# Designing a minibinder for an Ilumatobacter oxidase family protein

The target was a pyridoxamine 5'-phosphate oxidase family protein from Ilumatobacter, possibly a single domain of it.

Target sequence: MTAAQVDDFLGEPRDAVLSVVLPSGRTMGTPVWFRWVDGVARFQSPSTSVKTAALRATGRASLCVHDQPLPLARYVTLEGPVREVDFDFDADIGAAAQHYLGDDATPFLANISQALAAGRRWVGFELSPATTSARIQSLGSPLEHDGAMP

Starting binder: SKVLKSASFKNLEVKLVERKDSGKRKRLLLRFYYNGELIFVIPAYSESIFEEVKEYIQNASDSELRKLIDNGSENSSKSISEALFDAFEDLMPI

Predicted starting complex, target first:
């Protein structure tokens, strides 16, 4: 993938897995929404989560952004330092919800606002890529061995 | 958008919905309806998440969500939404 293709890929609302190293040395991967803004990946995490504690302790993460439309599979993995940033409901969660959910963002954001009123908190993070790996793989079909699928 | 699957328990319904975003890419969502009102939405990272959610709403008889639904008569959409948030927070992408 070219740099421009990587940028376009990361700019779409795609499934992503954030990988962190826990205090025990074990690894953990969780799905996350992110936005690709000015060469960094922005995401949010509950302030009390194990993921947030790990990010604060290590200051690093890996983010694997993937898409598997047959017959091609594509992924971009970003690895690098992570820093904590101020959380803005509209600019961060609001923008992410609109990006991923479109018209369904309203009921989602109402529930986040309710969780905030109940005392839940989120922390914002930025991952600055030190390493970028991008791959395109062809996923052939075994069912097509003796003939073309229509 | 297109409804792929639906499941319910009493007045709570969950739909697996395929949404075409910007005309380029298909996205899966779970939409939760309480008394016909859309009250909660989460991304569905695969169709198998629907089966897990369906199992929970139909069969987790000791859950806070189930207690609210079974007690039925005065629950608000907000109470149900809070119980859904608590039940599925590990599926939340934030």
């Amino acid at each position: 993938m070219t740099a421009a293709q990587v940028d376009d890929f990361l700019g779409e609302p795609r499934d992503a897995v954030l990988s962190v190293v826990l205090p025990s040395g074990r690894t953990m991967g969780t799905p996350v929404w992110f936005r690709w803004v000015d060469g960094v990946a922005r995401f949010q995490s509950p302030s009390t989560s194990v993921k947030t504690a790990a990010l604060r302790a290590t200051g690093r993460a890996s983010l694997c952004v993937h898409d598997q439309p047959l017959p091609l599979a594509r992924y971009v993995t970003l690895e690098g330092p992570v820093r904590e940033v101020d959380f803005d409901f509209d600019a961060d969660i609001g923008a992410a919800a609109q990006h991923y959910l479109g018209d369904d963002a309203t009921p989602f954001l109402a529930n986040i606002s309710q969780a905030l009123a109940a005392g839940r908190r989120w922390v914002g993070f930025e991952l600055s890529p030190a390493t970028t790996s991008a791959r395109i793989q062809s996923l052939g079909s075994p069912l097509e061995h003796d003939g073309a699928m229509p | 958008s297109k409804v792929l699957k639906s499941a319910s328990f009493k007045n709570l319904e969950v739909k697996l919905v395929e949404r075409k975003d910007s005309g380029k890419r298909k996205r899966l969502l779970l939409r939760f309806y309480y008394n016909g009102e859309l009250i909660f939405v989460i991304p569905a990272y695969s169709e198998s998440i629907f089966e897990e959610v369906k199992e929970y709403i139909q069969n987790a008889s000791d859950s806070e969500l189930r207690k609210l639904i079974d007690n039925g008569s005065e629950n608000s959409s907000k109470s149900i939404s809070e119980a859904l948030f608590d039940a599925f927070e590990d599926l939340m992408p934030i």

All structures and binding changes here were computed, not measured in the lab.

## The binder's strands and tail

The first design changed binder L to Y at position 29 (strand 3) and F to N at position 85 (helix 3). It was predicted to bind far more weakly than the incumbent, the best design so far. Y29 traded contact with target D104 for L101 and a hydrogen bond to the Y100 backbone. F85 had nestled among target I112, A115, R120 and W122, whereas small, polar N85 only grazed R120, probably leaving a greasy patch uncovered.

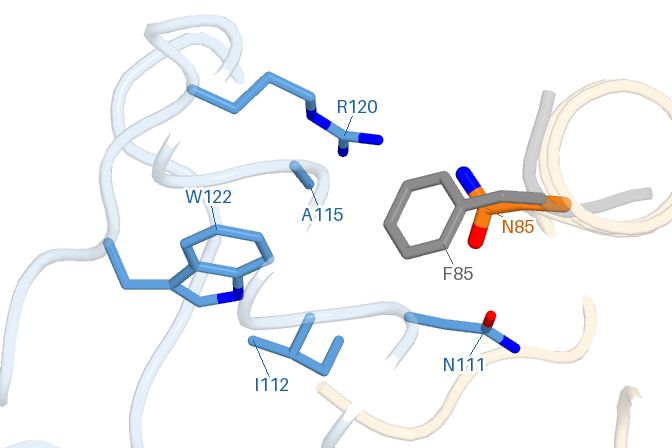
F to N at position 85 (old side chain gray, new orange), with target I112, A115, R120 and W122 in blue. These views use one predicted model apiece and draw its polar contacts as dashes; only those that persist from model to model count as bonds in the text.

In silico, R to K at position 25 (strand 3), with M to Y at position 92 and P to G at position 93 in the tail, lowered affinity. K25 kept the salt bridge to target D67 but lay near positive R74 as well as R14. Y92 added contact with target W33. G93 retained the backbone hydrogen bond to W33 but lost proline's nonpolar contact with V32 and W33, a plausible cost.

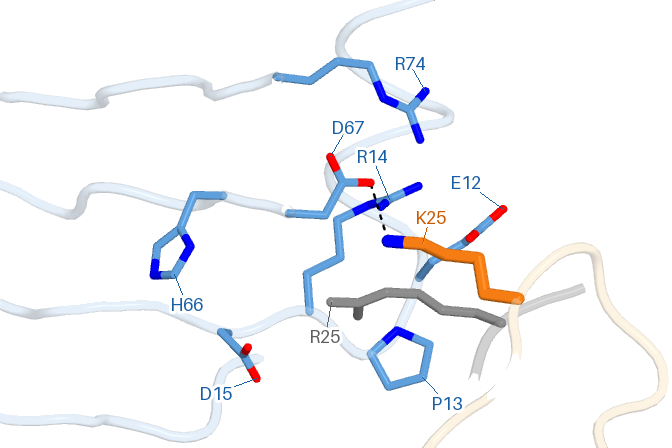
R to K at position 25, near target R14, D67 and R74.

R to H at position 31 (strand 3) and P to Y at position 43 (strand 4) were expected to lower affinity sharply. Y43 gained a hydrogen bond to target D15, but the shorter, mostly neutral H31 gave up the salt bridge to target D104.

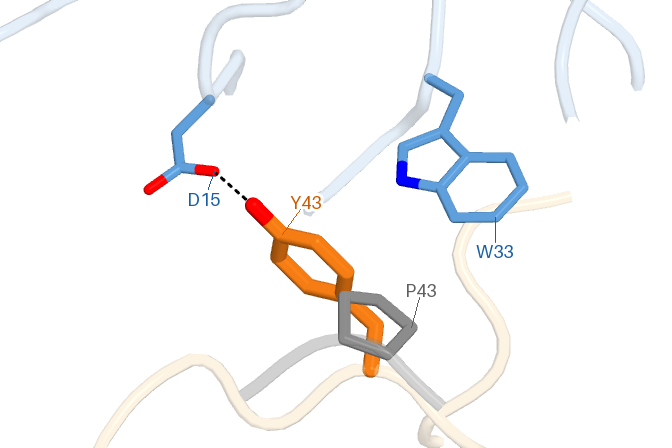
P to Y at position 43, with target D15 and W33.

What R to W at position 27 (strand 3) and P to G at position 93 produced was weaker modelled binding. W27 lay against target P13, R14 and Y100, sacrificing arginine's salt bridge to D15 and hydrogen bond to the P13 backbone. Glycine again lost the proline ring's contacts, so either substitution could have been responsible.

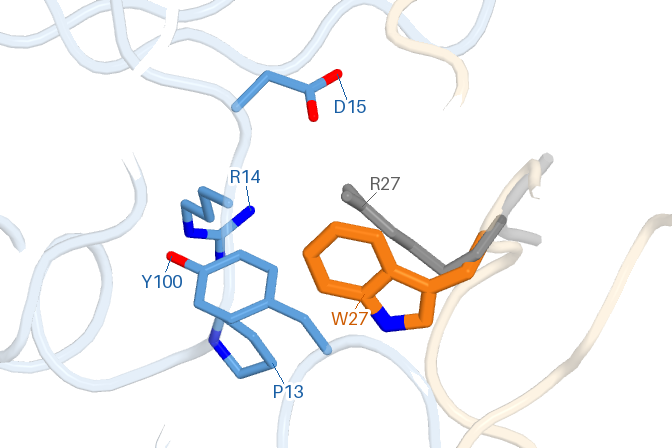
R to W at position 27, with target P13, R14, D15 and Y100.

## Helix 3 and the charged contacts

The design with E to L at position 89 (helix 3) and P to S at position 93 was predicted to bind much more weakly. L89 exchanged a salt bridge to target R120 for contact with P46, while S93 added hydrogen bonds to target S45 and K51. Elsewhere, binder I39 and K78 lost their hydrogen bonds to target N111 and Q114, suggesting that local gains came with a disturbed overall fit.

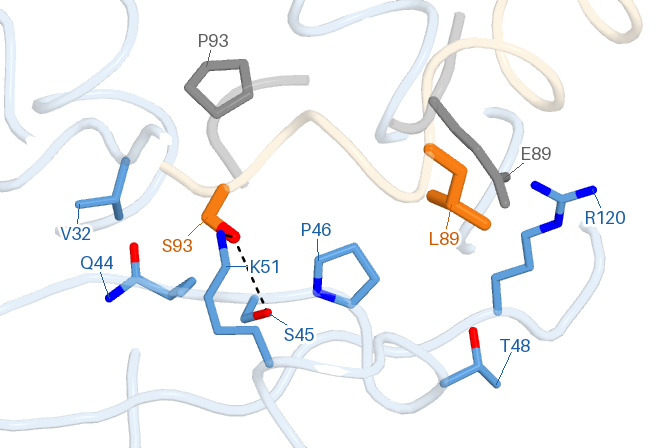
P to S at position 93 and E to L at position 89, with target S45, P46, K51 and R120.

In silico, R to E at position 27 and E to D at position 82 (helix 3) reduced affinity. Reversing the charge at 27 removed the bonds to target P13 and D15 with little in return. The shorter D82 still hydrogen-bonded to target Q114 but no longer rested against it.

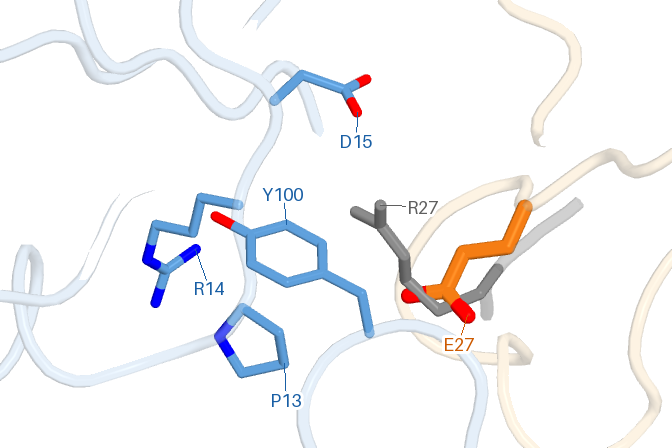
R to E at position 27, with target P13, D15 and Y100.

R to S at position 31 and D to S at position 86 (helix 3) were expected to weaken binding. S31 lost hold of target D104, and S86 reduced a salt bridge with target R120 to a hydrogen bond. Binder R27 also left target D15 for Y100. The lost charge pairs probably mattered.

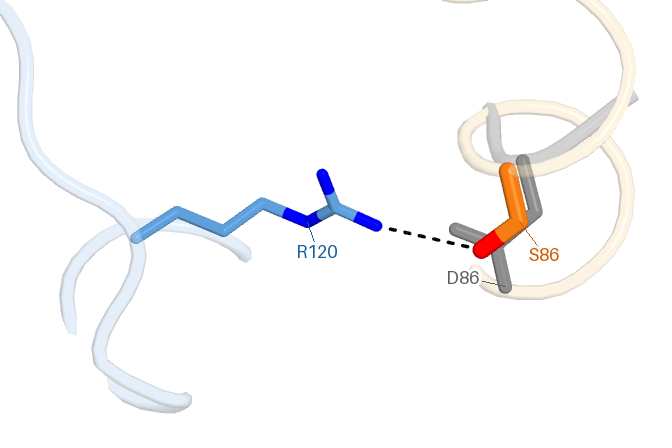
D to S at position 86, beside target R120.

What R to H at position 27, F to L at position 40 (strand 4) and E to L at position 82 produced was tighter predicted binding, and this design became the incumbent. H27 gave up arginine's polar bonds to rest against target Y100. L40 kept contact with target N111, to which binder V41 gained a backbone hydrogen bond. L82 lost the hydrogen bond to target Q114 but spread across Q114, A115 and A118. Exposed alanines suit a nonpolar partner, though no substitution could be credited alone.

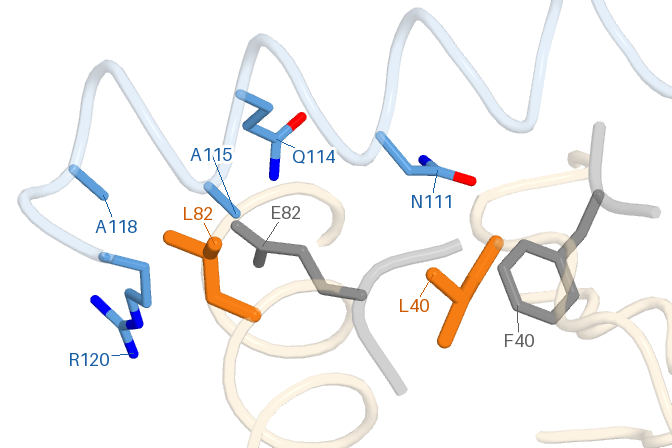
E to L at position 82 and F to L at position 40, with target N111, Q114, A115 and A118.

## Strand 3, its surroundings and the helix face

The design with R to K at position 25, H to P at position 27 and L to V at position 82 was predicted to bind far more weakly than the new incumbent. K25 lost the salt bridge to target D67, P27 left Y100, and the shorter V82 no longer reached A115 or A118. Proline, lacking a backbone NH, may also have disrupted the strand.

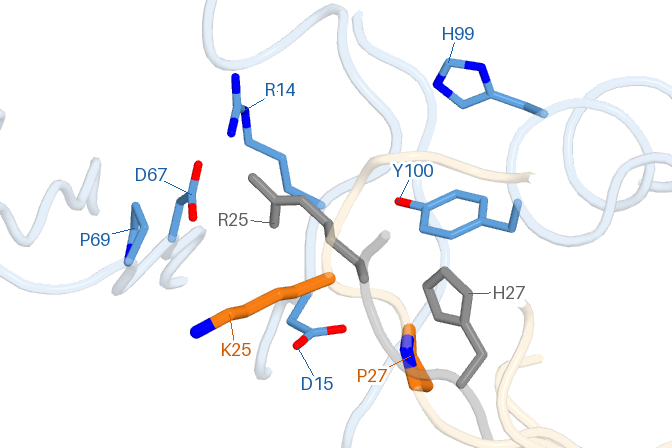
R to K at position 25 and H to P at position 27, with target R14, D15, D67 and Y100.

In silico, S to K at position 22 (a loop) and Y to F at position 34 (strand 3) lowered affinity. Neither position touched the target consistently before or after, so the contacts offered no explanation.

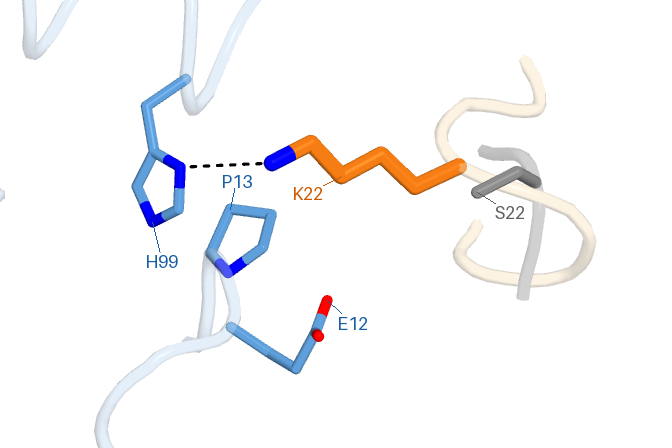
S to K at position 22, with the old binder overlaid on the new pose, and target E12, P13 and H99.

K to D at position 78 (helix 3) and E to V at position 89 were expected to raise affinity, and both were carried into the next incumbent. D78 stayed against target Q114, though without the backbone hydrogen bond. E89 had already exchanged its salt bridge to target R120 for contact with P46, which V89 maintained. A compact nonpolar residue may have suited that proline better than an unpaired charge, but the contacts alone did not explain the gain.

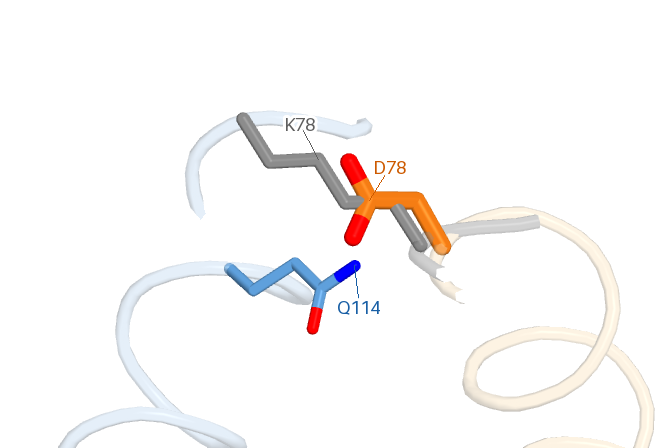
K to D at position 78, beside target Q114.

## Strand 4 and neighboring contacts

What P to S at position 43 and D to S at position 78 produced was much weaker modelled binding. In the incumbent, P43 sat among target W33, L101 and F108. Serine kept only W33, probably underfilling this hydrophobic site. S78 merely brushed target Q114.

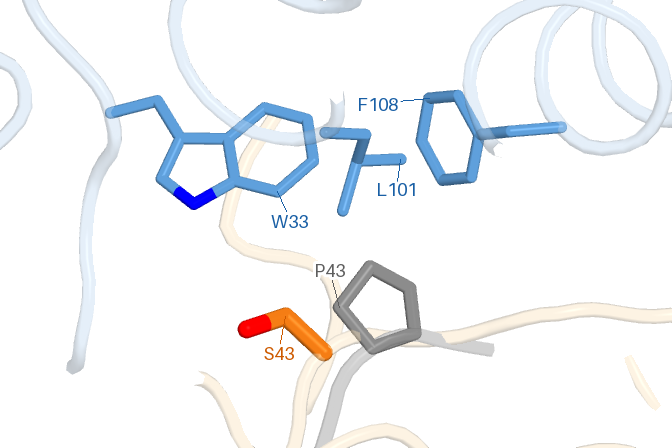
P to S at position 43, with target W33, L101 and F108.

The design with R to F at position 25, D to Q at position 78 and V to L at position 89 was predicted to bind far more weakly. Q78 regained a backbone hydrogen bond to target Q114, and L89 still met P46. F25 lay along target E12, P13 and R14 but forfeited the salt bridge to D67 and a hydrogen bond to the P13 backbone, plausibly the larger cost.

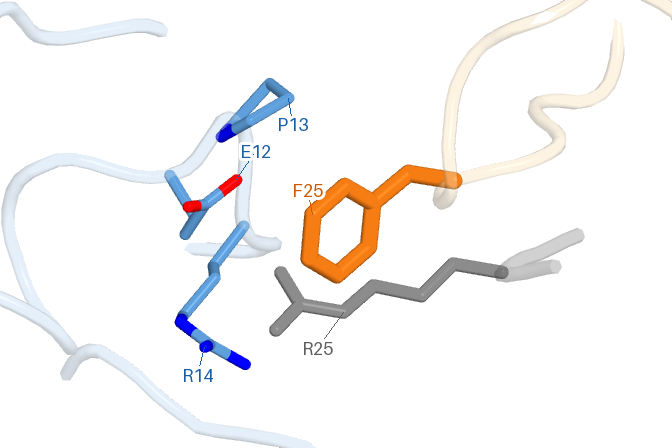
R to F at position 25, with the old binder overlaid on the new pose, and target E12, P13 and R14.

In silico, L to Y at position 82 and D to N at position 86 cut affinity sharply. The bulkier Y82 touched target Q114 and A115 but lost A118. Neutral N86 could hydrogen-bond to target R120 but could not pair with its charge. Binder H27 also lost contact with target Y100.

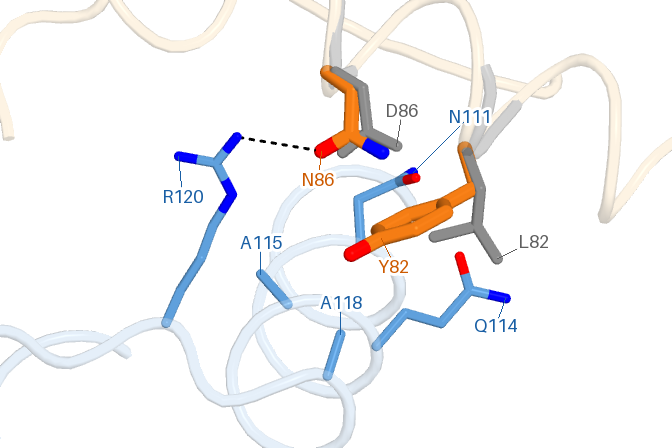
L to Y at position 82 and D to N at position 86, with the old binder overlaid on the new pose, and target Q114, A115, A118 and R120.

D to N at position 21 (strand 2), I to E at position 39 (strand 4) and P to E at position 43 were expected to lower affinity greatly. N21 lost the hydrogen bond to target H99, and E39 the backbone bond to N111. E43 hydrogen-bonded to target W33 but abandoned L101 and F108 and brought a negative charge near D15, a likely repulsion.

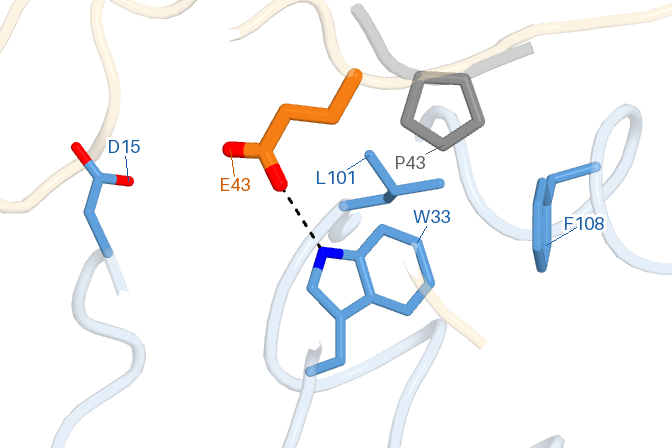
P to E at position 43, with target D15, W33, L101 and F108.

What P to R at position 43 and D to S at position 78 produced was far weaker predicted binding. R43 formed a salt bridge to target D15 but left the hydrophobic site, and S78 again hardly met Q114. Even a complementary charge apparently could not make up for these losses.

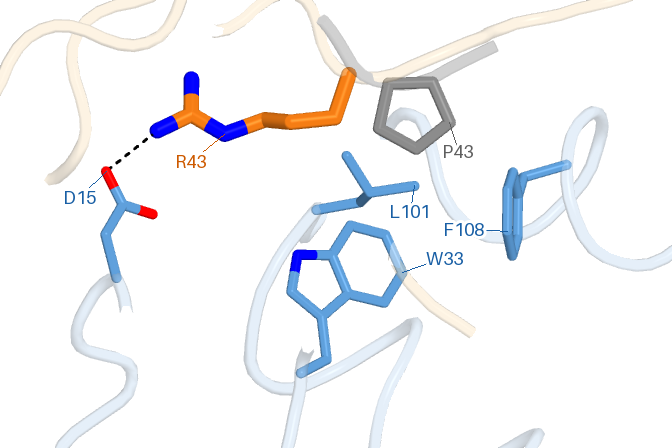
P to R at position 43, with target D15, W33, L101 and F108.

## The interface as a whole

The best design carried H27, L40, D78, L82 and V89. It was predicted to bind far better than the starting binder, with a confidently modelled interface.

Final binder: SKVLKSASFKNLEVKLVERKDSGKRKHLLLRFYYNGELILVIPAYSESIFEEVKEYIQNASDSELRKLIDNGSENSSDSISLALFDAFVDLMPI

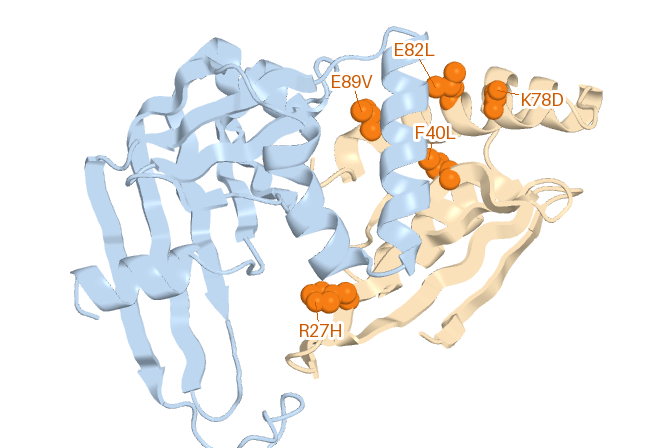
The final complex, with the target pale blue, the binder pale orange and the substituted side chains as orange spheres.

Substitutions were always tested together, so single-position lessons remained inferences. The predictions favored nonpolar binder residues on the target's hydrophobic surfaces: P43 against W33, L101 and F108; L82 against A115 and A118; F85 against I112, A115 and W122; V89 against P46; and P93 against V32 and W33. Binder I94, never varied, also met the target's aromatic residues.

Around these, the predictions favored salt bridges from binder R25, R31 and D86 to target D67, D104 and R120, respectively. The best design also placed H27 against target Y100, D78 against Q114 and D21 against H99, with backbone hydrogen bonds from I39 and V41 to N111.

The predictions argued against removing those salt bridges, replacing either proline, making position 85 small and polar, or swapping L82 for a shorter or bulkier residue. New polar bonds did not rescue designs that gave up the hydrophobic fit.